# Reading a Sel1-Repeat Surface, One Mutation at a Time

A tryptophan on a helix is the landmark of this site: a broad, flat aromatic side chain facing the binder, with acidic residues close by. It belongs to the target, a Sel1 repeat-containing protein from Lachnospiraceae. Sel1 repeats are short helical units that stack side by side.

Target sequence: MGYYKPCDELDRCRALGKYWENEDFEKWTSEYLKIAKETGYPLAECQVGYAYLEGIGVEKDLEQGLYWTTKAAEDGDRDGQYNLACCYEQGTGTAIDMEKARFWFEKAALQNHDLAIEKMKRM

The binder was a minibinder of 65 residues, with three helices joined by short loops and a tail after the third.

Starting binder sequence: MSFKEFKREFRRLIINAWQNGVSKDSIYRFITDDLFPLMRALGFSEDEIEEIEKEARRLLGLYER

Structure prediction before any mutation:
């Protein structure tokens, strides 16, 4: 049983697992970036954001990471909403802003994001 | 089994779960709540567990809990 609705973009994202298995992180991230740019698919936007925040297959770039993570969150991806909240909570690519962190944790929690729900319990 | 072999099997399991539609946050919670206790029972070090946690976060695109 899957959380994500079937669609071509999801199928494209799922097909990239082979690059991770083969440790071809540059290809893994570049393919996610193609999907995000071509389609705006929120899951792909989230993966790209995280890749830039952590330097996966690309040079670490907090500005790009925050940009794509924000796009994913605004486009409704609950993982992106959780990640953006963490960026505001920890000051990653932005100043610490606990009000924005709470806002985005609440958004993700309303979509039943387990980690966001746990964060809300401690706030 | 060796940590290298375990890590290869871990990758296969997580990618397979993802391909079968298990949500990323559910996969991550399973890893931290169930897999890590098993790894400790099997004698893997905390450094090896941290390496698996780091790979899970990176593969799934999720911030640390």
């Amino acid at each position: 049983m899957g959380y994500y609705k079937p669609c071509d973009e999801l199928d494209r994202c799922r097909a990239l697992g082979k690059y991770w298995e083969n440790e071809d992180f540059e290809k893994w991230t570049s393919e996610y970036l193609k999907i995000a740019k071509e389609t705006g698919y929120p899951l792909a936007e989230c993966q790209v954001g995280y890749a830039y925040l952590e330097g996966i297959g690309v040079e670490k770039d907090l500005e790009q990471g925050l940009y794509w993570t924000t796009k994913a969150a605004e486009d409704g991806d609950r993982d992106g909403q959780y990640n953006l909240a963490c960026c505001y909570e920890q000051g990653t690519g932005t100043a610490i802003d606990m009000e924005k962190a709470r806002f985005w944790f609440e958004k993700a929690a309303l979509q039943n994001h387990d980690l966001a729900i746990e964060k809300m319990k401690r706030m | 089994m060796s940590f290298k072999e375990f890590k290869r099997e871990f990758r296969r399991l997580i990618i397979n779960a993802w391909q079968n539609g298990v949500s990323k946050d559910s996969i991550y919670r399973f890893i931290t709540d169930d897999l890590f206790p098993l790894m400790r029972a099997l004698g893997f070090s905390e450094d090896e567990i941290e390496e698996i946690e780091k790979e899970a976060r990176r593969l799934l695109g999720l911030y640390e809990r």

The landmark is W20 of the target. Around it lie the acids E21 and E23, a greasier groove lined by Y50, L53 and C86, and a far edge where R78, D79, D114 and L115 mix charge with hydrophobic surface. Every structure and every outcome described here was computed, and none was measured in a laboratory.

Each mutant was built on the parent sequence, meaning the best design so far.

## The tail groove and helix 2

The first mutant carried Y63M, in the binder's tail. The predicted effect was positive, and M63 entered the parent sequence. Y63 had sat against Y50, L53, N83, C86, Q90 and T92 of the target, with a hydrogen bond to T92. M63 gave up that bond and the Q90 contact but kept the rest, and its backbone bonded to Y82 as well as N83. A flexible, greasy side chain probably suits this groove.

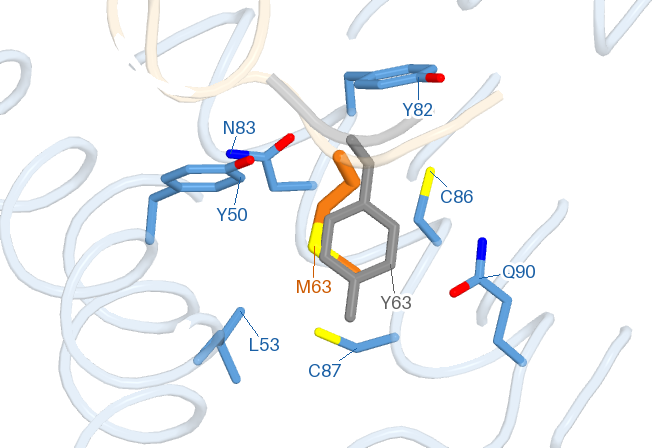
Close-up of Y63M, old side chain in gray and new one in orange, with target residues Y50, L53, Y82, N83, C86, C87 and Q90 in blue. In every panel, a dashed line is a polar contact in that particular model; the description keeps to bonds found in a majority of the models.

Next came Y28D, on helix 2. The predicted effect was strongly negative, and the parent sequence stood. Y28 had rested against L115 of the target. With D28 in its place, the model no longer gave a trustworthy placement of the binder, so there were no new contacts to read. A likely reason is that a small, charged side chain is a poor partner for a leucine.

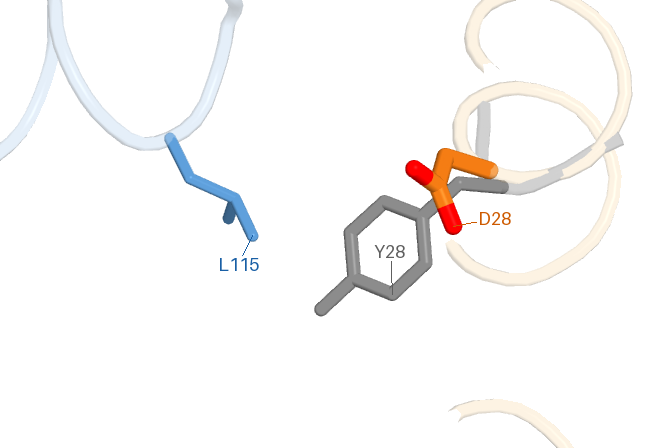
Close-up of Y28D, the mutant laid onto the earlier design's pose, with target residue L115.

K24Y changed another helix 2 residue. The predicted effect was negative, and the mutation was dropped. K24 had touched L43 and formed a salt bridge with D79 of the target. Y24 kept L43 but had no charge to offer D79, which may be part of the cost. Helix 1 shifted too: W18 lost Y4 and L43 while gaining C13, and R12 lost its salt bridge with E21.

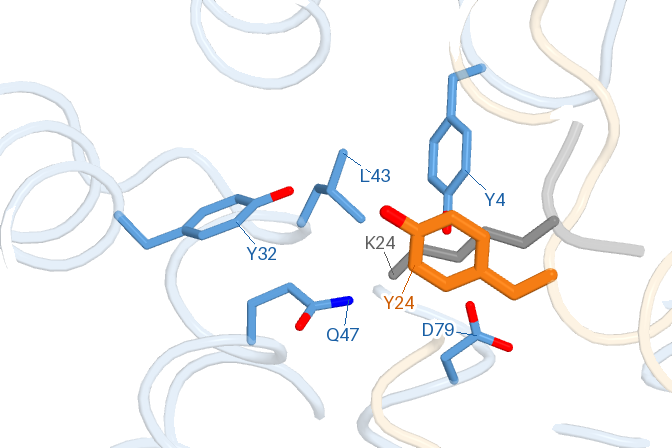
Close-up of K24Y, with target residues Y4, Y32, L43, Q47 and D79.

## Helix 3, the first loop and the tail

The next mutant joined L59M on helix 3 to R65P at the end of the tail. The predicted effect was strongly positive, and both mutations were carried forward. M59 stayed against W20 and kept its backbone hydrogen bond to Q47, but lost W28. R65 had hovered loosely near Y82, L115 and K119; P65 settled against L115. Removing a positive charge from the neighborhood of K119 may have helped, though the pair was never split.

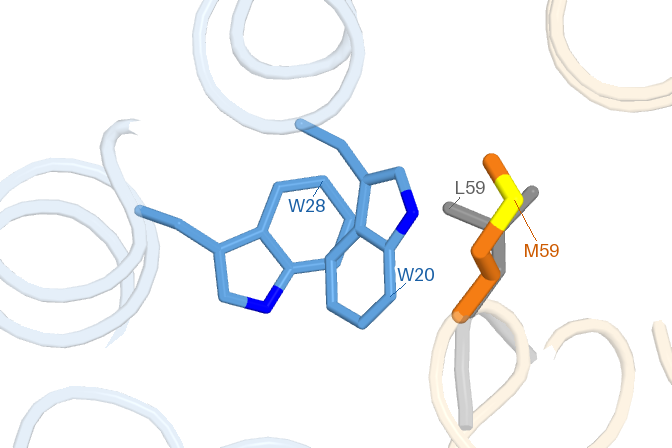
Close-up of L59M, with target residues W20 and W28.

V22R/L60M paired a loop residue with one on helix 3. The predicted effect was negative, and the parent sequence was kept. V22 had nestled against M1 of the target, whereas R22 made only slight contact with Y4. Residue 60 sat loosely near Q47 before and after. S23 also lost its hydrogen bond to R78, and D25 its contact with H113. Trading a hydrophobic side chain for a charged one beside M1 is a plausible cause, but L60M cannot be cleared.

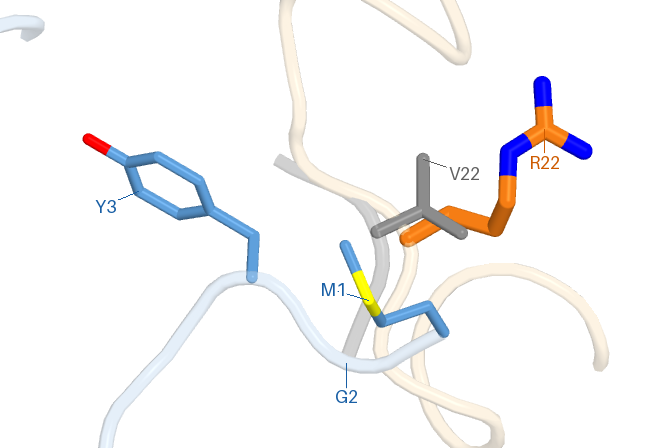
Close-up of V22R, with target residues M1, G2 and Y3.

R12G/E64Y touched helix 1 and the tail together. The predicted effect was strongly negative, and neither mutation was retained. R12 had only grazed E21, and G12 had no lasting contact. Y64 gained a backbone hydrogen bond to Q90, and M63 regained L53, yet D25 lost its packing on D114. Contacts alone do not explain so large a drop. Glycine tends to loosen helices, so G12 may have hurt the binder itself.

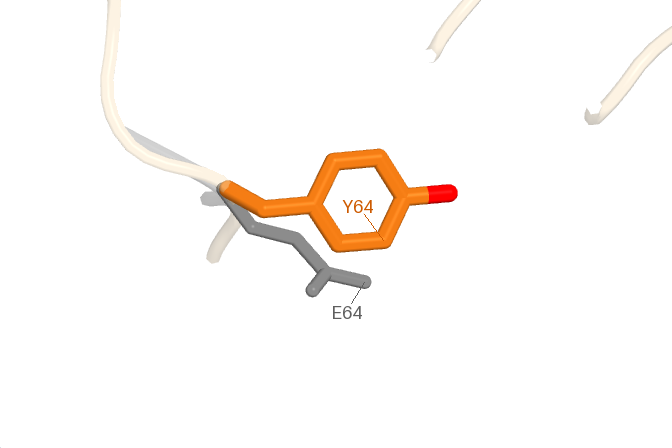
Close-up of E64Y, with no target residue near enough to be drawn.

## Lysine 24, the tryptophan patch and the closing turn

K24R/L62M returned to helix 2 and added a tail mutation. The predicted effect was negative, and the parent sequence held. R24 looked busier than K24: it kept Y4, L43, D79 and Q47, added C46, and formed salt bridges with D77 and D79. M62, meanwhile, left D79 for L115, W18 lost Y4, and D25 lost D114. More contacts did not mean a better prediction, and nothing in them says which mutation was at fault.

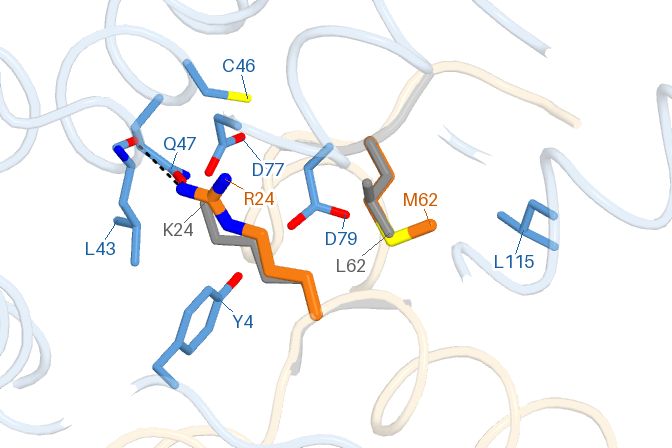
Close-up of K24R and L62M, with target residues Y4, L43, C46, Q47, D77, D79 and L115.

R58H sat on helix 3, facing the landmark. The predicted effect was essentially neutral, so the parent sequence kept R58. Both side chains packed on W20, Y50 and I56; H58 added E54 and a hydrogen bond to Y50. Histidine has a flat aromatic ring, which probably let it replace arginine's long chain here without loss.

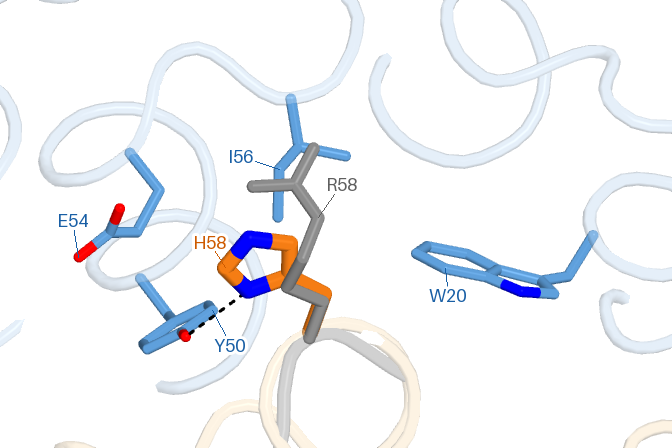
Close-up of R58H, with target residues W20, Y50, E54 and I56.

G61M/P65Y altered the turn after helix 3 and the tail's end. The predicted effect was strongly negative, and the parent sequence remained. G61 had made a backbone hydrogen bond to N83, and P65 had rested on L115. In the mutant, neither residue had a reliably modelled position against the target. Added bulk at one or both sites may have been hard to accommodate, but the mutant does not say which.

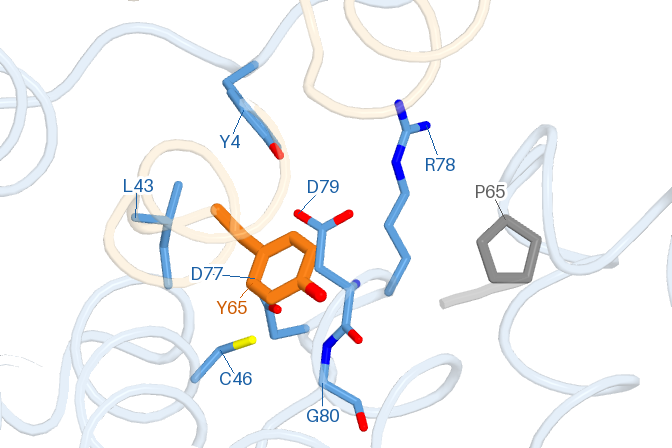
Close-up of P65Y, the mutant laid onto the earlier design's pose, with target residues Y4, L43, C46, D77, R78, D79 and G80.

## The face of helix 1

W18Q replaced the binder's own large aromatic. The predicted effect was negative, and W18 stayed. It had covered Y4, L10, R14 and L43 of the target, with a backbone hydrogen bond to R14. Q18 barely reached R14. Glutamine is smaller and polar, so it probably could not fill the space tryptophan had occupied.

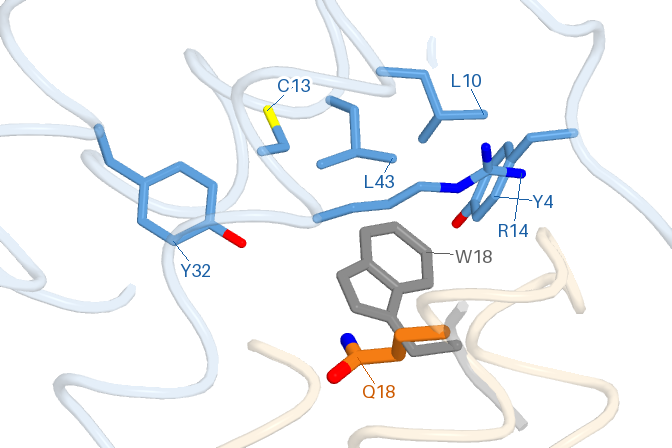
Close-up of W18Q, with target residues Y4, L10, C13, R14, Y32 and L43.

L60Y/M63Q went back to helix 3 and the tail groove. The predicted effect was strongly negative, and the parent sequence was unchanged. Q63 kept its backbone hydrogen bonds to Y82 and N83 but lost contact with Y50, C87 and T92. Y60 stayed only loosely near Q47. K24 gained a salt bridge with D79, without rescuing the mutant. A polar side chain in a largely greasy groove is one likely cost, while the share owed to L60Y is unknown.

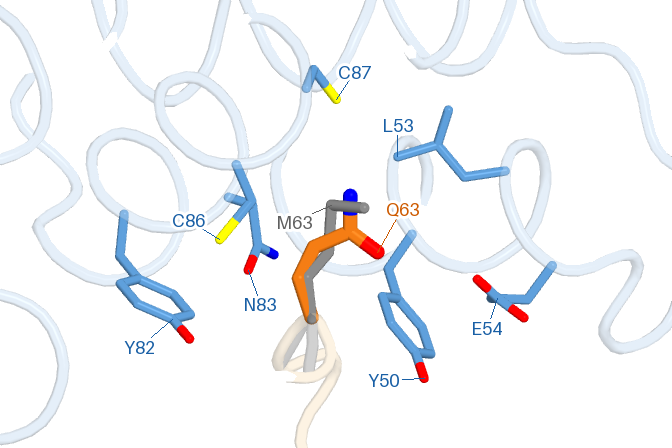
Close-up of M63Q, with target residues Y50, L53, E54, Y82, N83, C86 and C87.

Q19E/L60R put new charges on helices 1 and 3. The predicted effect was strongly negative, and both were rejected. Q19 had lain near R14 and L60 near Q47, each only lightly. Neither replacement had a dependable placement in the model. An acid near R14 sounds reasonable on charge alone, so the contacts do not account for this result.

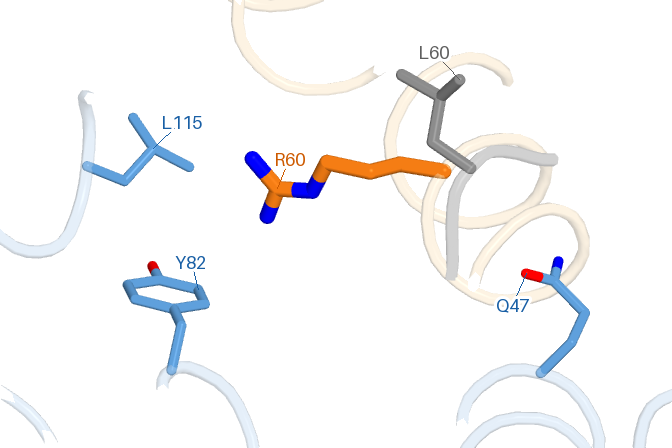
Close-up of L60R, the mutant laid onto the earlier design's pose, with target residues Q47, Y82 and L115.

W18Y/Q19E tried a different aromatic beside the same acid. The predicted effect was negative, and the parent sequence was retained. Y18 packed on R14 and gained a hydrogen bond to Y32, but lost Y4, L10 and L43. E19 made a backbone hydrogen bond to R14. Tyrosine's smaller ring probably covered less surface than tryptophan's, though Q19E may have contributed.

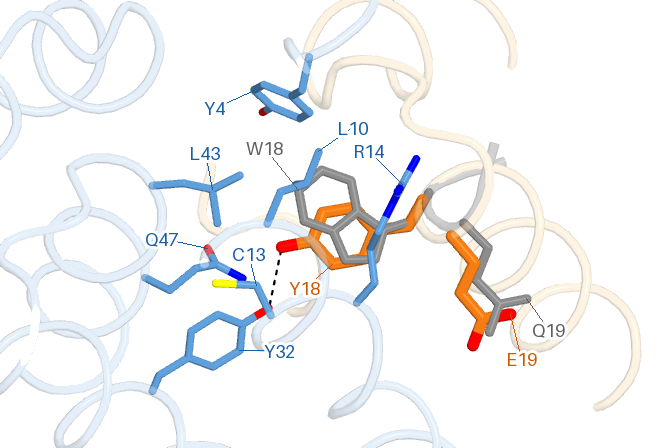
Close-up of W18Y and Q19E, with target residues Y4, L10, C13, R14, Y32, L43 and Q47.

## The charged edge beside helix 2

S26K placed a long, positive side chain on helix 2. The predicted effect was positive, and K26 joined the parent sequence. S26 had touched M1 and hydrogen-bonded to the backbone of G2. K26 gave those up for a salt bridge with D114, while sitting near the like charge of R78. The attraction to D114 probably outweighed that repulsion.

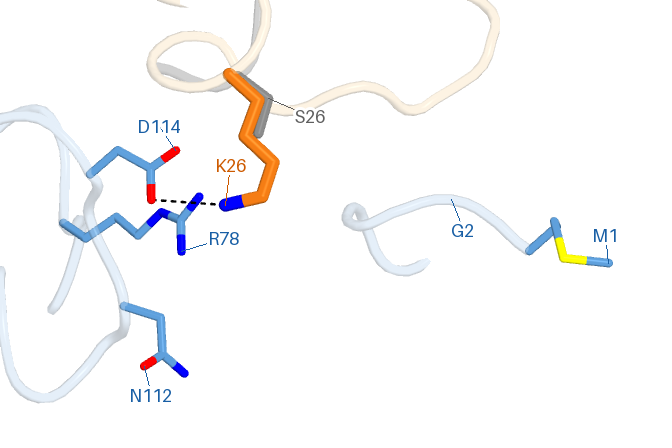
Close-up of S26K, with target residues M1, G2, R78, N112 and D114.

D25N removed one negative charge next door. The predicted effect was strongly negative, and D25 remained. D25 had formed a salt bridge with R78 and a hydrogen bond to the backbone of D114, despite the nearby acids D79 and D114. N25 kept the backbone bond and touched R78, but could not form the salt bridge. Losing that charge pairing is the likeliest reason.

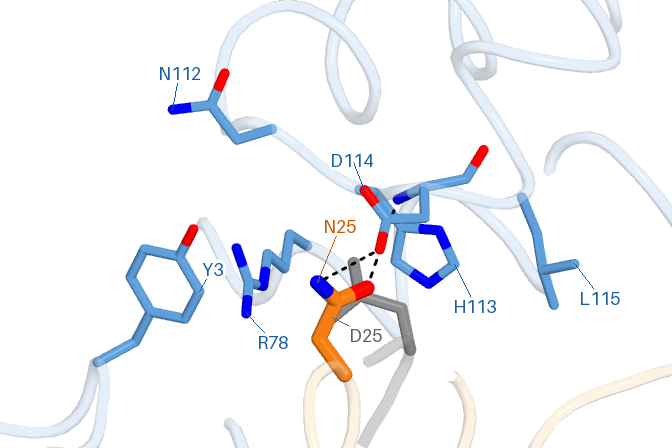
Close-up of D25N, with target residues Y3, R78, N112, H113, D114 and L115.

R29I/R58H combined a helix 2 mutation with the histidine seen earlier. The predicted effect was positive, and both were carried forward. I29 packed on D114 and L115 just as R29 had, and H58 again met W20, Y50, E54 and I56, with its hydrogen bond to Y50. Since R58H alone had been neutral in an earlier parent, R29I may account for much of the gain, perhaps because isoleucine suits L115. A joint effect remains possible.

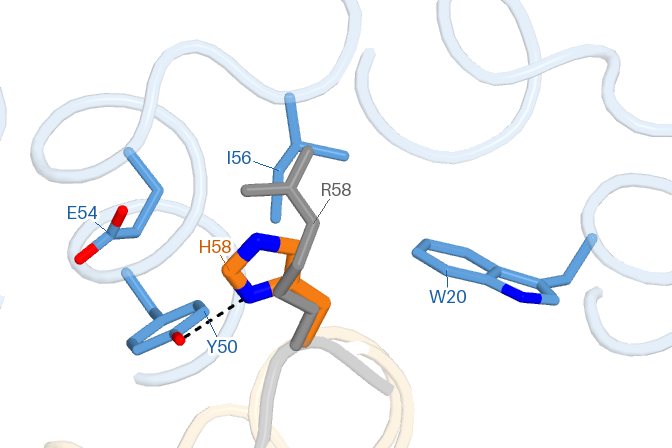
Close-up of R58H, with target residues W20, Y50, E54 and I56.

K24V/D25F stripped two neighboring charges from helix 2. The predicted effect was strongly negative, and the parent sequence stood. V24 lost the hydrogen bonds to Y4 and Q47. F25 packed on H113 and D114 but lost the salt bridge with R78. As with D25N, the missing negative charge is a likely cause, although K24V may have added to the damage.

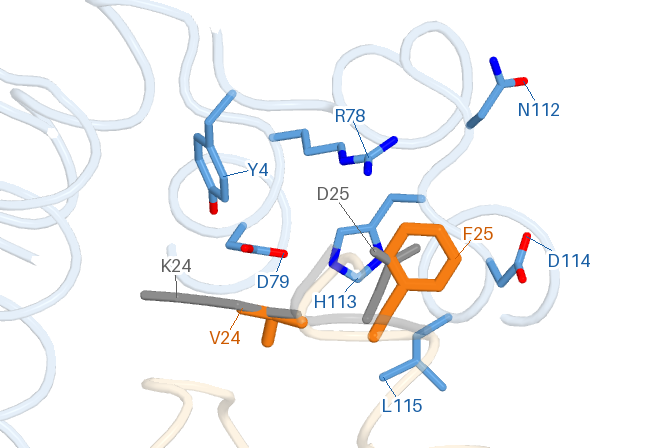
Close-up of D25F and K24V, with target residues Y4, R78, D79, N112, H113, D114 and L115.

The overall best design was therefore the parent sequence carrying Y63M, L59M/R65P, S26K and R29I/R58H. Compared with the starting binder, its predicted improvement was large.

Final binder sequence: MSFKEFKREFRRLIINAWQNGVSKDKIYIFITDDLFPLMRALGFSEDEIEEIEKEARHMLGLMEP

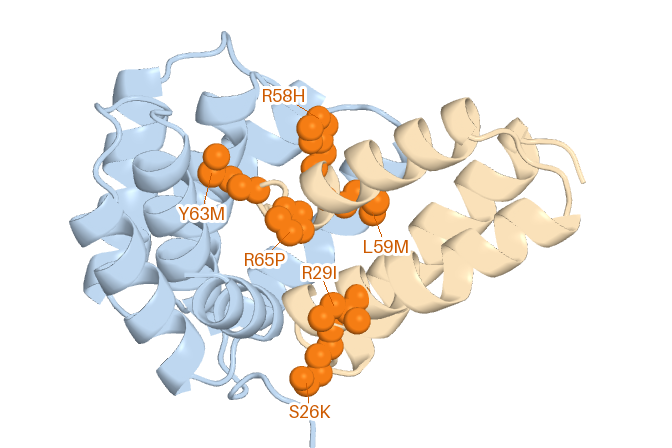
The whole final complex, target in pale blue and binder in pale orange, with the side chains that differ from the start as orange spheres.

## What this target wants from a binder

The predictions favored a large aromatic at position 18, where tryptophan covered Y4, R14 and L43; glutamine there fared worse, as did tyrosine alongside Q19E. They favored a negative charge at 25 to pair with R78, and a positive one at 26 to meet D114.

Around L115, they favored hydrophobic side chains: tyrosine over aspartate at 28 and, less certainly, isoleucine at 29 and proline at 65. Methionine suited the groove at 63 better than tyrosine, and probably better than glutamine. At 58, facing W20 and Y50, arginine and histidine were nearly interchangeable.

Lysine was the safest choice tested at 24, though only tyrosine was tried there alone. Keeping glycine at 61 and leucine at 60 was also the cautious course, since every mutant that changed them did worse, always with a second mutation present. The things to avoid were an acid facing L115, the loss of charge at 25, and the assumption that more contacts make a better binder.